Interviewer: A tryptophan on one of the target's helices has several nanobody side chains gathered around it. The target is the Sporulation initiation factor Spo0A C-terminal domain-containing protein.

Its sequence is: MERKIRKILVELGMKQYLPGFQYIIEVEMLMFENRNRRLSEIYRIIGEEHSTKEKSVYQAIKWVVGNINTTTELYKKINETDKPVSIYMFVNSLYLYLWEDRKNED

The starting nanobody is: QVQLQESGGGLVQAGGSLRLSCAASGSTGSIAYMGWYRQAPGKEREFVAGIRRLGSTRYADSVKGRFTISRDNDTVYLQMNSLKPEDTAVYYCAAIIFSGEGEVVVHEYWGQGTQVTVSS

Structure prediction before any mutation:
Amino acid sequence: MERKIRKILVELGMKQYLPGFQYIIEVEMLMFENRNRRLSEIYRIIGEEHSTKEKSVYQAIKWVVGNINTTTELYKKINETDKPVSIYMFVNSLYLYLWEDRKNED
Amino acid sequence: QVQLQESGGGLVQAGGSLRLSCAASGSTGSIAYMGWYRQAPGKEREFVAGIRRLGSTRYADSVKGRFTISRDNDTVYLQMNSLKPEDTAVYYCAAIIFSGEGEVVVHEYWGQGTQVTVSS
Repeated sequence: MERKIRKILVELGMKQYLPGFQYIIEVEMLMFENRNRRLSEIYRIIGEEHSTKEKSVYQAIKWVVGNINTTTELYKKINETDKPVSIYMFVNSLYLYLWEDRKNED
Repeated sequence: QVQLQESGGGLVQAGGSLRLSCAASGSTGSIAYMGWYRQAPGKEREFVAGIRRLGSTRYADSVKGRFTISRDNDTVYLQMNSLKPEDTAVYYCAAIIFSGEGEVVVHEYWGQGTQVTVSS
């Protein structure tokens, strides 16, 4: 699962050295682990893992999502649009994209 | 709460066609995704076809050109043409609903399955 998410984010043009890159991977993995978690709880869990604040996790994710090239074919497949989407829409759309093709998960 | 009801399965000869239906009922709201999955005896459940709320479709490579997914409100259909014995499986309907504005709580629903048997 983690390797598959990493490949997708790289193909979307997201920079691996930015903290938000890793945080998005962990958001998706936590959503697959427990479907009833709120996003604020997910950010708090990630913050504890990385010795940072929930708000810092949110801002890092906001930065990388806000800087995605929305014109790629992969972006359109994931989000059904060539326009910017909110963090919530991006995370949910990526979850669906991963969920649809679950046969290939670890 | 959402319930999914599949129909349209059965026995068909190779080269034949079947049309599966899956109706969602209950507190459906806005269903983000509906899809078809299948499981043959002794194998893992595998993706067949899916359709997003805005109409985007995806297909497994093994069914491209033979199967067509479509959606009318909260009902999804799978038109299966040129059926092969390897298409024999239990076919499951699935739906995904996101709940809570600004949240990522995911609701996953599955139907009970419908048997498709393709004789050679």

How do they meet?

Designer: That tryptophan is W99, numbering each chain sequentially. The binder's Y33, Y37, I96, E108 and W110 surround it. CDR2 reaches the target's acidic E80 and E100, while CDR3 extends across N92 and Y95 toward the loop from R35 to R38. Every structure and outcome here is a computed prediction, with no assay behind it.

Interviewer: Taking that nanobody as the reference, what do R52K and L54V in CDR2 do?

Designer: Predicted affinity is lower. In the reference, R52 hydrogen-bonds to the target's I78 backbone and forms a salt bridge with E100, while L54 rests against E80. The variant cannot be placed reliably, and the two changes cannot be separated.

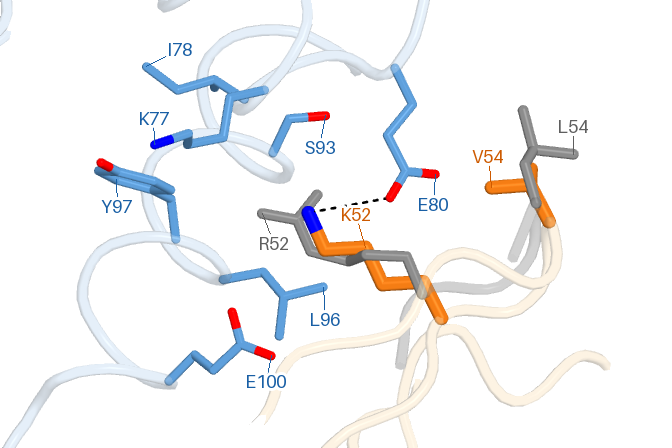
R52K and L54V near target I78, E80 and E100, with old side chains gray, new ones orange and target residues blue. Each close-up shows one of several predicted models, with close polar atoms joined by dashes; the discussion ignores those that don't recur across predictions.

Interviewer: And F98L, in CDR3?

Designer: It ranks worse. The phenylalanine lies against the target's N92, Y95 and L96. Leucine's placement is uncertain, but greasiness alone seems insufficient where a broad ring spans three helix residues.

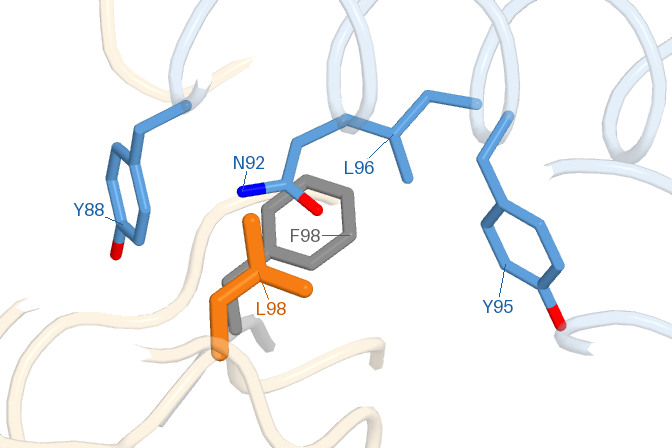
F98L beside target N92, Y95 and L96.

Interviewer: What about L54K with G55E?

Designer: That is a predicted loss. K54 still touches the target's E80 and bonds to its backbone, but forms no salt bridge. E55, replacing a glycine that only grazes E80, finds no lasting partner, and the binder's R58 loses target Y97.

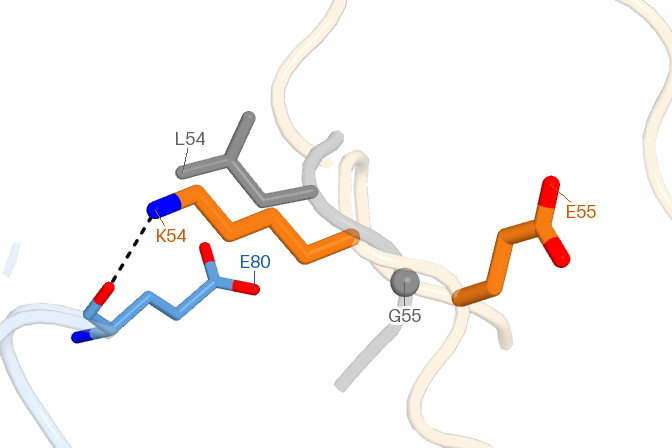
L54K and G55E near target E80.

Interviewer: How does V105N fare in CDR3?

Designer: It is expected to reduce affinity. Valine's packing against target N36 gives way to a hydrogen bond with the R37 backbone, and the binder's F98 slips off Y95. The bond apparently fails to repay the lost packing.

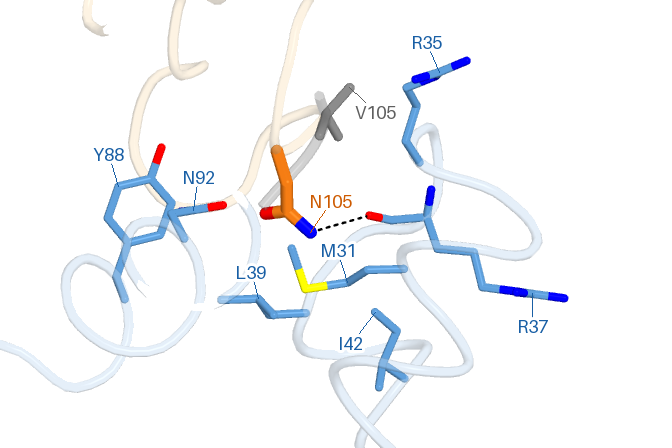
V105N with target R35, R37 and L39.

Interviewer: Suppose the only change is L54S.

Designer: It is predicted to be harmful. Serine hydrogen-bonds to target E80, but leucine's packing disappears, along with the backbone bonds that binder positions 54 and 56 make to E80. Leucine may help seat this turn.

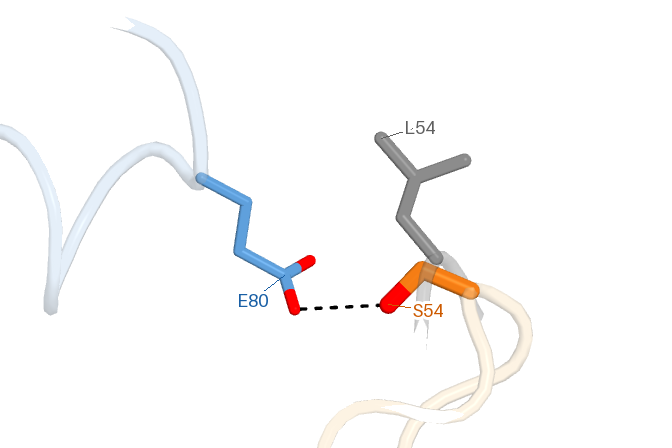
L54S beside target E80.

Interviewer: What happens with S56G and V106P?

Designer: Together they are predicted to be harmless, though the reference stays. Glycine gives up serine's bonds to target E80, while the binder's R52 gains a salt bridge there. Proline, lacking an amide hydrogen, loses valine's backbone bond to target R35 but nestles against M31, N92 and Y95. Gains and losses may cancel.

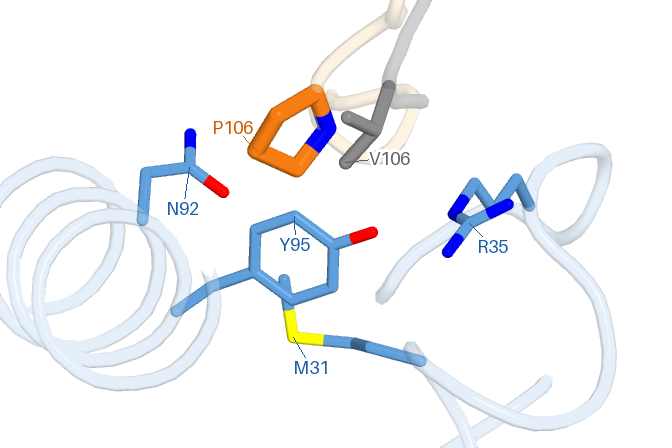
V106P among target M31, R35, N92 and Y95.

Interviewer: And S56P alone?

Designer: Predicted affinity falls. Proline still touches target E80, but has neither serine's hydroxyl nor its amide hydrogen, and the binder's L54 loses its backbone bond too. Since the design with glycine holds level, proline's rigidity may be part of the cost.

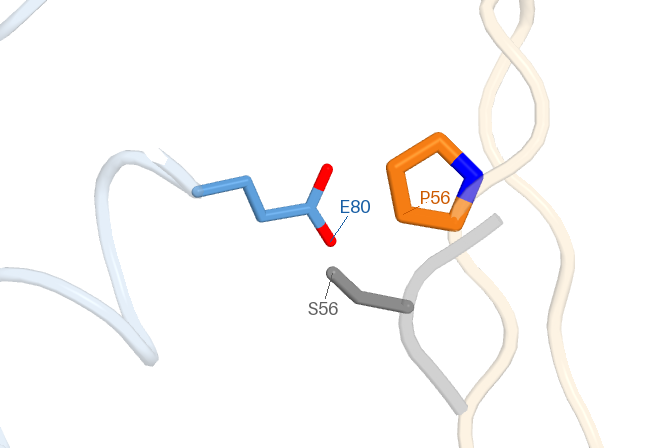
S56P beside target E80.

Interviewer: Where does L54F with F98G land?

Designer: It ranks far worse, with no dependable model of the complex. The side chain touching target E80 grows, and the one covering N92, Y95 and L96 vanishes. Losing that ring is a plausible cause, though L54F may contribute.

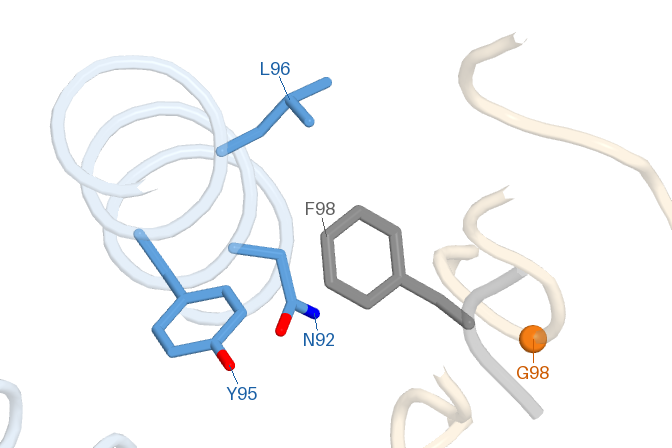
F98G beside target N92, Y95 and L96.

Interviewer: What of R58Q with V106E?

Designer: The predicted loss is large. In the reference, R58 pairs with target E100 and bonds to the Y97 backbone, while V106 lies against R35 and Y95. The changes remove a positive charge and put an acid at a packing position, but the variant's pose is too uncertain to assign blame.

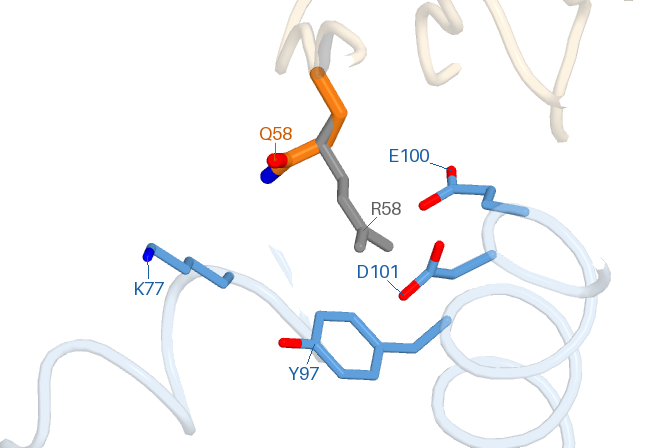
R58Q, laid onto the reference pose, near target Y97, E100 and D101.

Interviewer: How about R53S with V104T?

Designer: It ranks about the same, so neither is kept. R53 only brushes target E80, and serine makes no stable contact. Threonine, shaped much like valine, keeps the packing on target M31, L39 and N92 and adds a hydrogen bond to N92. The binder's L54 loses its backbone bond to E80.

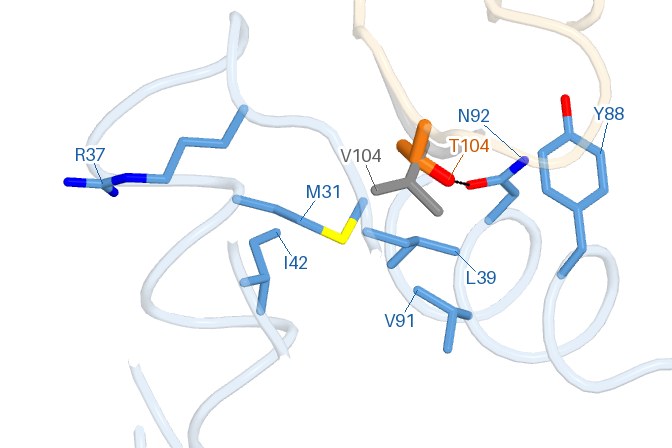
V104T among target M31, L39 and N92.

Interviewer: What does R52Y do?

Designer: It is expected to reduce affinity. Tyrosine still lies against target E80 and L96, but the salt bridge to E100 becomes a neutral hydrogen bond, and the bond to I78's backbone goes. With lysine also appearing in a losing design, arginine's long, branched hydrogen-bonding group may be what fits.

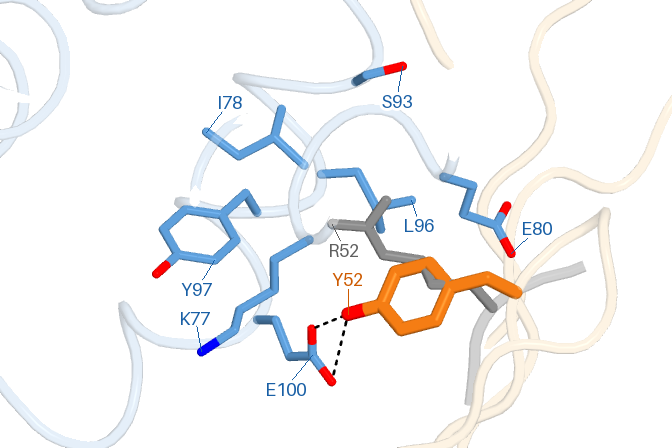
R52Y among target I78, E80, L96 and E100.

Interviewer: And F98Q?

Designer: Predicted affinity is lower. Glutamine hydrogen-bonds to target N92 but leaves Y95 and L96, and the binder's V104 comes away from M31 and L39. Alongside the leucine and glycine designs, this suggests the position needs a large, flat, nonpolar side chain.

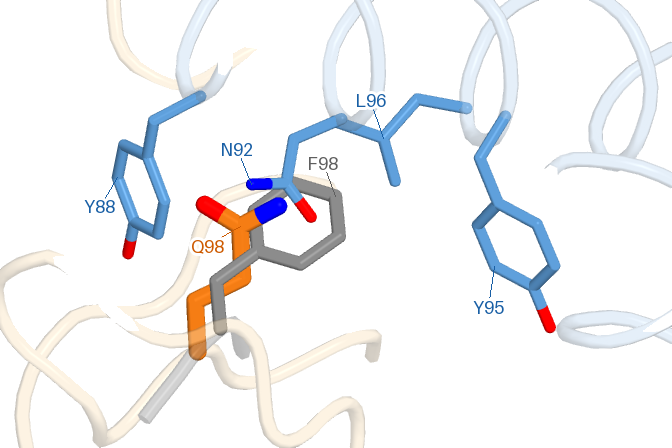
F98Q beside target N92, Y95 and L96.

Interviewer: In CDR1, what comes of Y33R?

Designer: It is predicted to be very harmful. Tyrosine rests on target L96, W99 and E100. Arginine could in principle pair with E100, but no convincing pose emerges. A charge probably suits the L96 and W99 surface poorly.

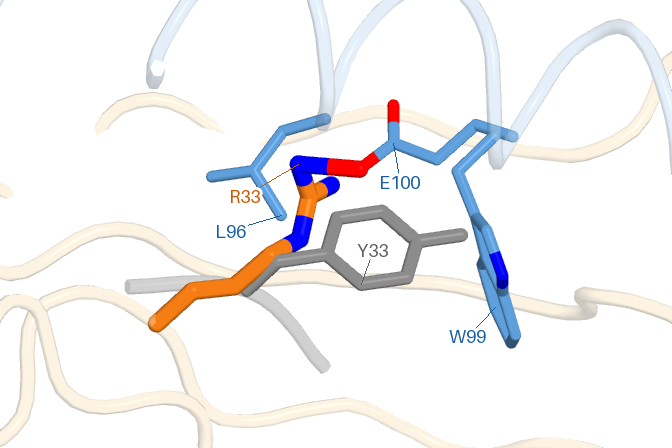
Y33R beside target L96, W99 and E100.

Interviewer: What about A94V with V104T?

Designer: Predicted affinity is higher, and this becomes the reference. Alanine scarcely reaches target W99, whereas the larger valine packs against it. T104 keeps its contact with M31 and L39 and now bonds to the target's R37 and L39 backbone. The binder's Y33 gains a bond to E100 as R52 loses its salt bridge. V104T gives no gain alongside R53S, which hints at a role for A94V, but neither is tested alone.

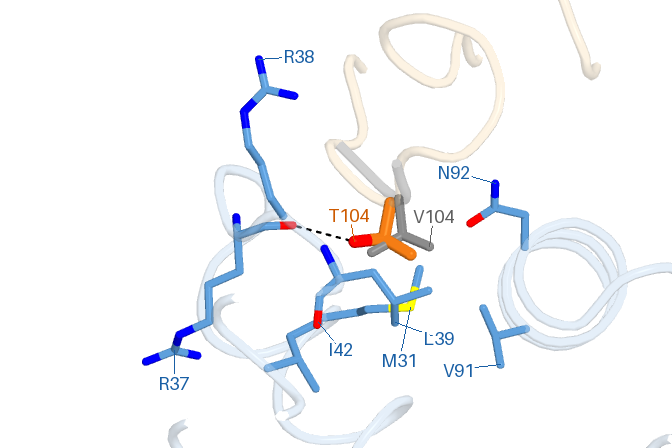
V104T among target M31, R37 and L39.

Interviewer: On that reference, how do R58N and E108Y fare?

Designer: They rank better, and both carry forward. Asparagine trades arginine's salt bridges with target E100 and D101 for a hydrogen bond to E100. Y108 gives up a salt bridge with target R35, but lies against R35, Y95 and W99 and hydrogen-bonds to the latter two. A ring plausibly suits those aromatic neighbors, though the gain belongs to the pair.

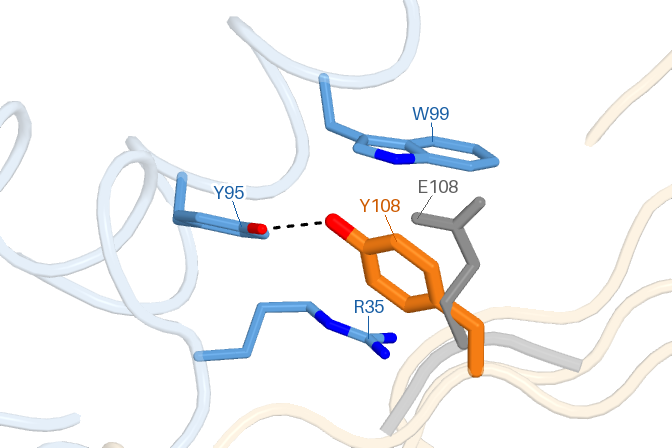
E108Y among target R35, Y95 and W99.

Interviewer: And G50S, in CDR2?

Designer: It is expected to enhance affinity, and joins the reference. Glycine hardly touches target E100, while serine's hydroxyl hydrogen-bonds to it. As the only change, it likely helps by giving that carboxylate another donor with little added bulk.

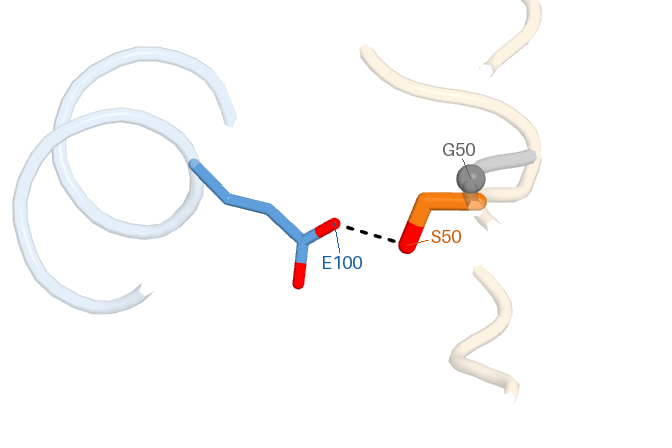
G50S beside target E100.

Interviewer: What if N58R restores the arginine?

Designer: That ranks worse. Asparagine's hydrogen bond to target E100 becomes a salt bridge, with packing retained. The contacts do not explain the drop, but in this setting the shorter, neutral residue is favored.

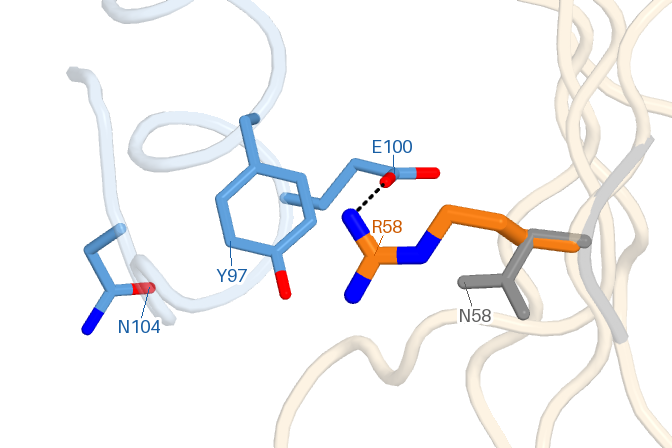
N58R near target Y97 and E100.

Interviewer: And L54Y together with N58R?

Designer: Predicted affinity is much lower. Y54 keeps leucine's packing and backbone bond with target E80, and R58 forms salt bridges with E100 and D101. The drop exceeds that of N58R alone, so tyrosine seems to add a cost that the contacts leave unexplained.

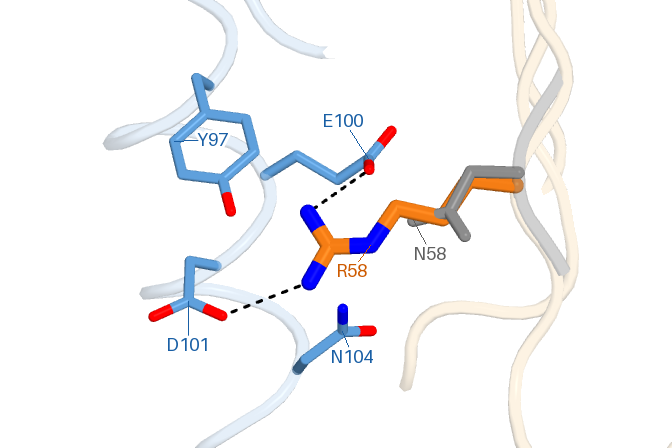
N58R near target E100 and D101.

Interviewer: What about Y33L with L54Y?

Designer: The pair is a predicted loss. L33 still touches target L96, W99 and E100, but cannot make tyrosine's hydrogen bond to E100, even as the binder's R52 regains its salt bridge there. Y54 again contacts E80 as leucine does. Either change could be responsible.

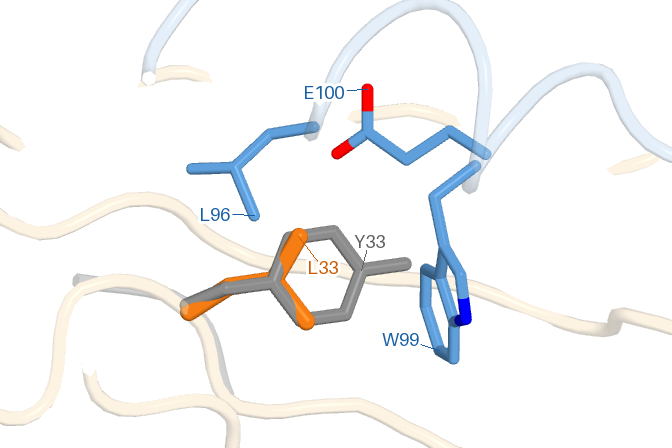
Y33L beside target L96, W99 and E100.

Interviewer: Which design is best overall?

Designer: The one carrying G50S, R58N, A94V, V104T and E108Y. It ranks far better than the start, and its interface is predicted with confidence.

Its sequence is: QVQLQESGGGLVQAGGSLRLSCAASGSTGSIAYMGWYRQAPGKEREFVASIRRLGSTNYADSVKGRFTISRDNDTVYLQMNSLKPEDTAVYYCVAIIFSGEGETVVHYYWGQGTQVTVSS

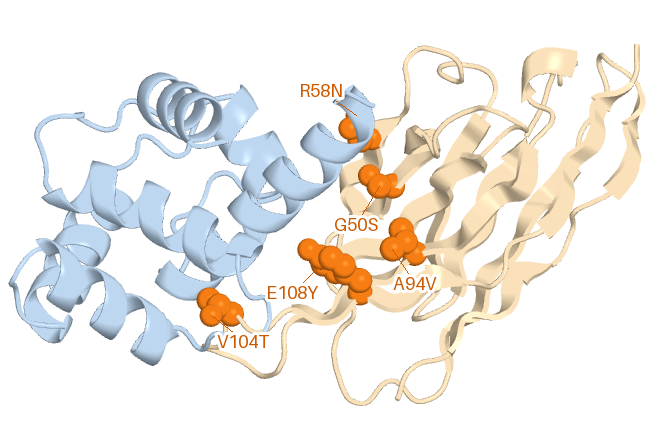
The final complex, with target pale blue, binder pale orange and side chains that differ from the start as orange spheres.

Interviewer: So what does this target want from a binder?

Designer: The predictions favor aromatic and nonpolar cover for the helix bearing target Y95, L96 and W99. The binder's Y33, F98 and Y108 supply rings, supported by Y37, V94, I96 and W110. Around target E100, they favor neutral hydrogen-bond donors at binder Y33, S50 and N58. In CDR2, R52 reaches the target's I78 backbone, while L54 and S56 hold E80. In CDR3, compact residues at 104 to 106 fit against target M31, L39 and the R35 loop, with threonine offering both packing and hydrogen bonds.

They disfavor removing the rings at binder positions 33 and 98, replacing R52, putting proline at 56 or asparagine at 105, and restoring arginine at 58. Every design replacing L54 also ranks worse, though mostly alongside other changes. Above all, they discourage trading established packing for a lone hydrogen bond, or assuming that a salt bridge must help.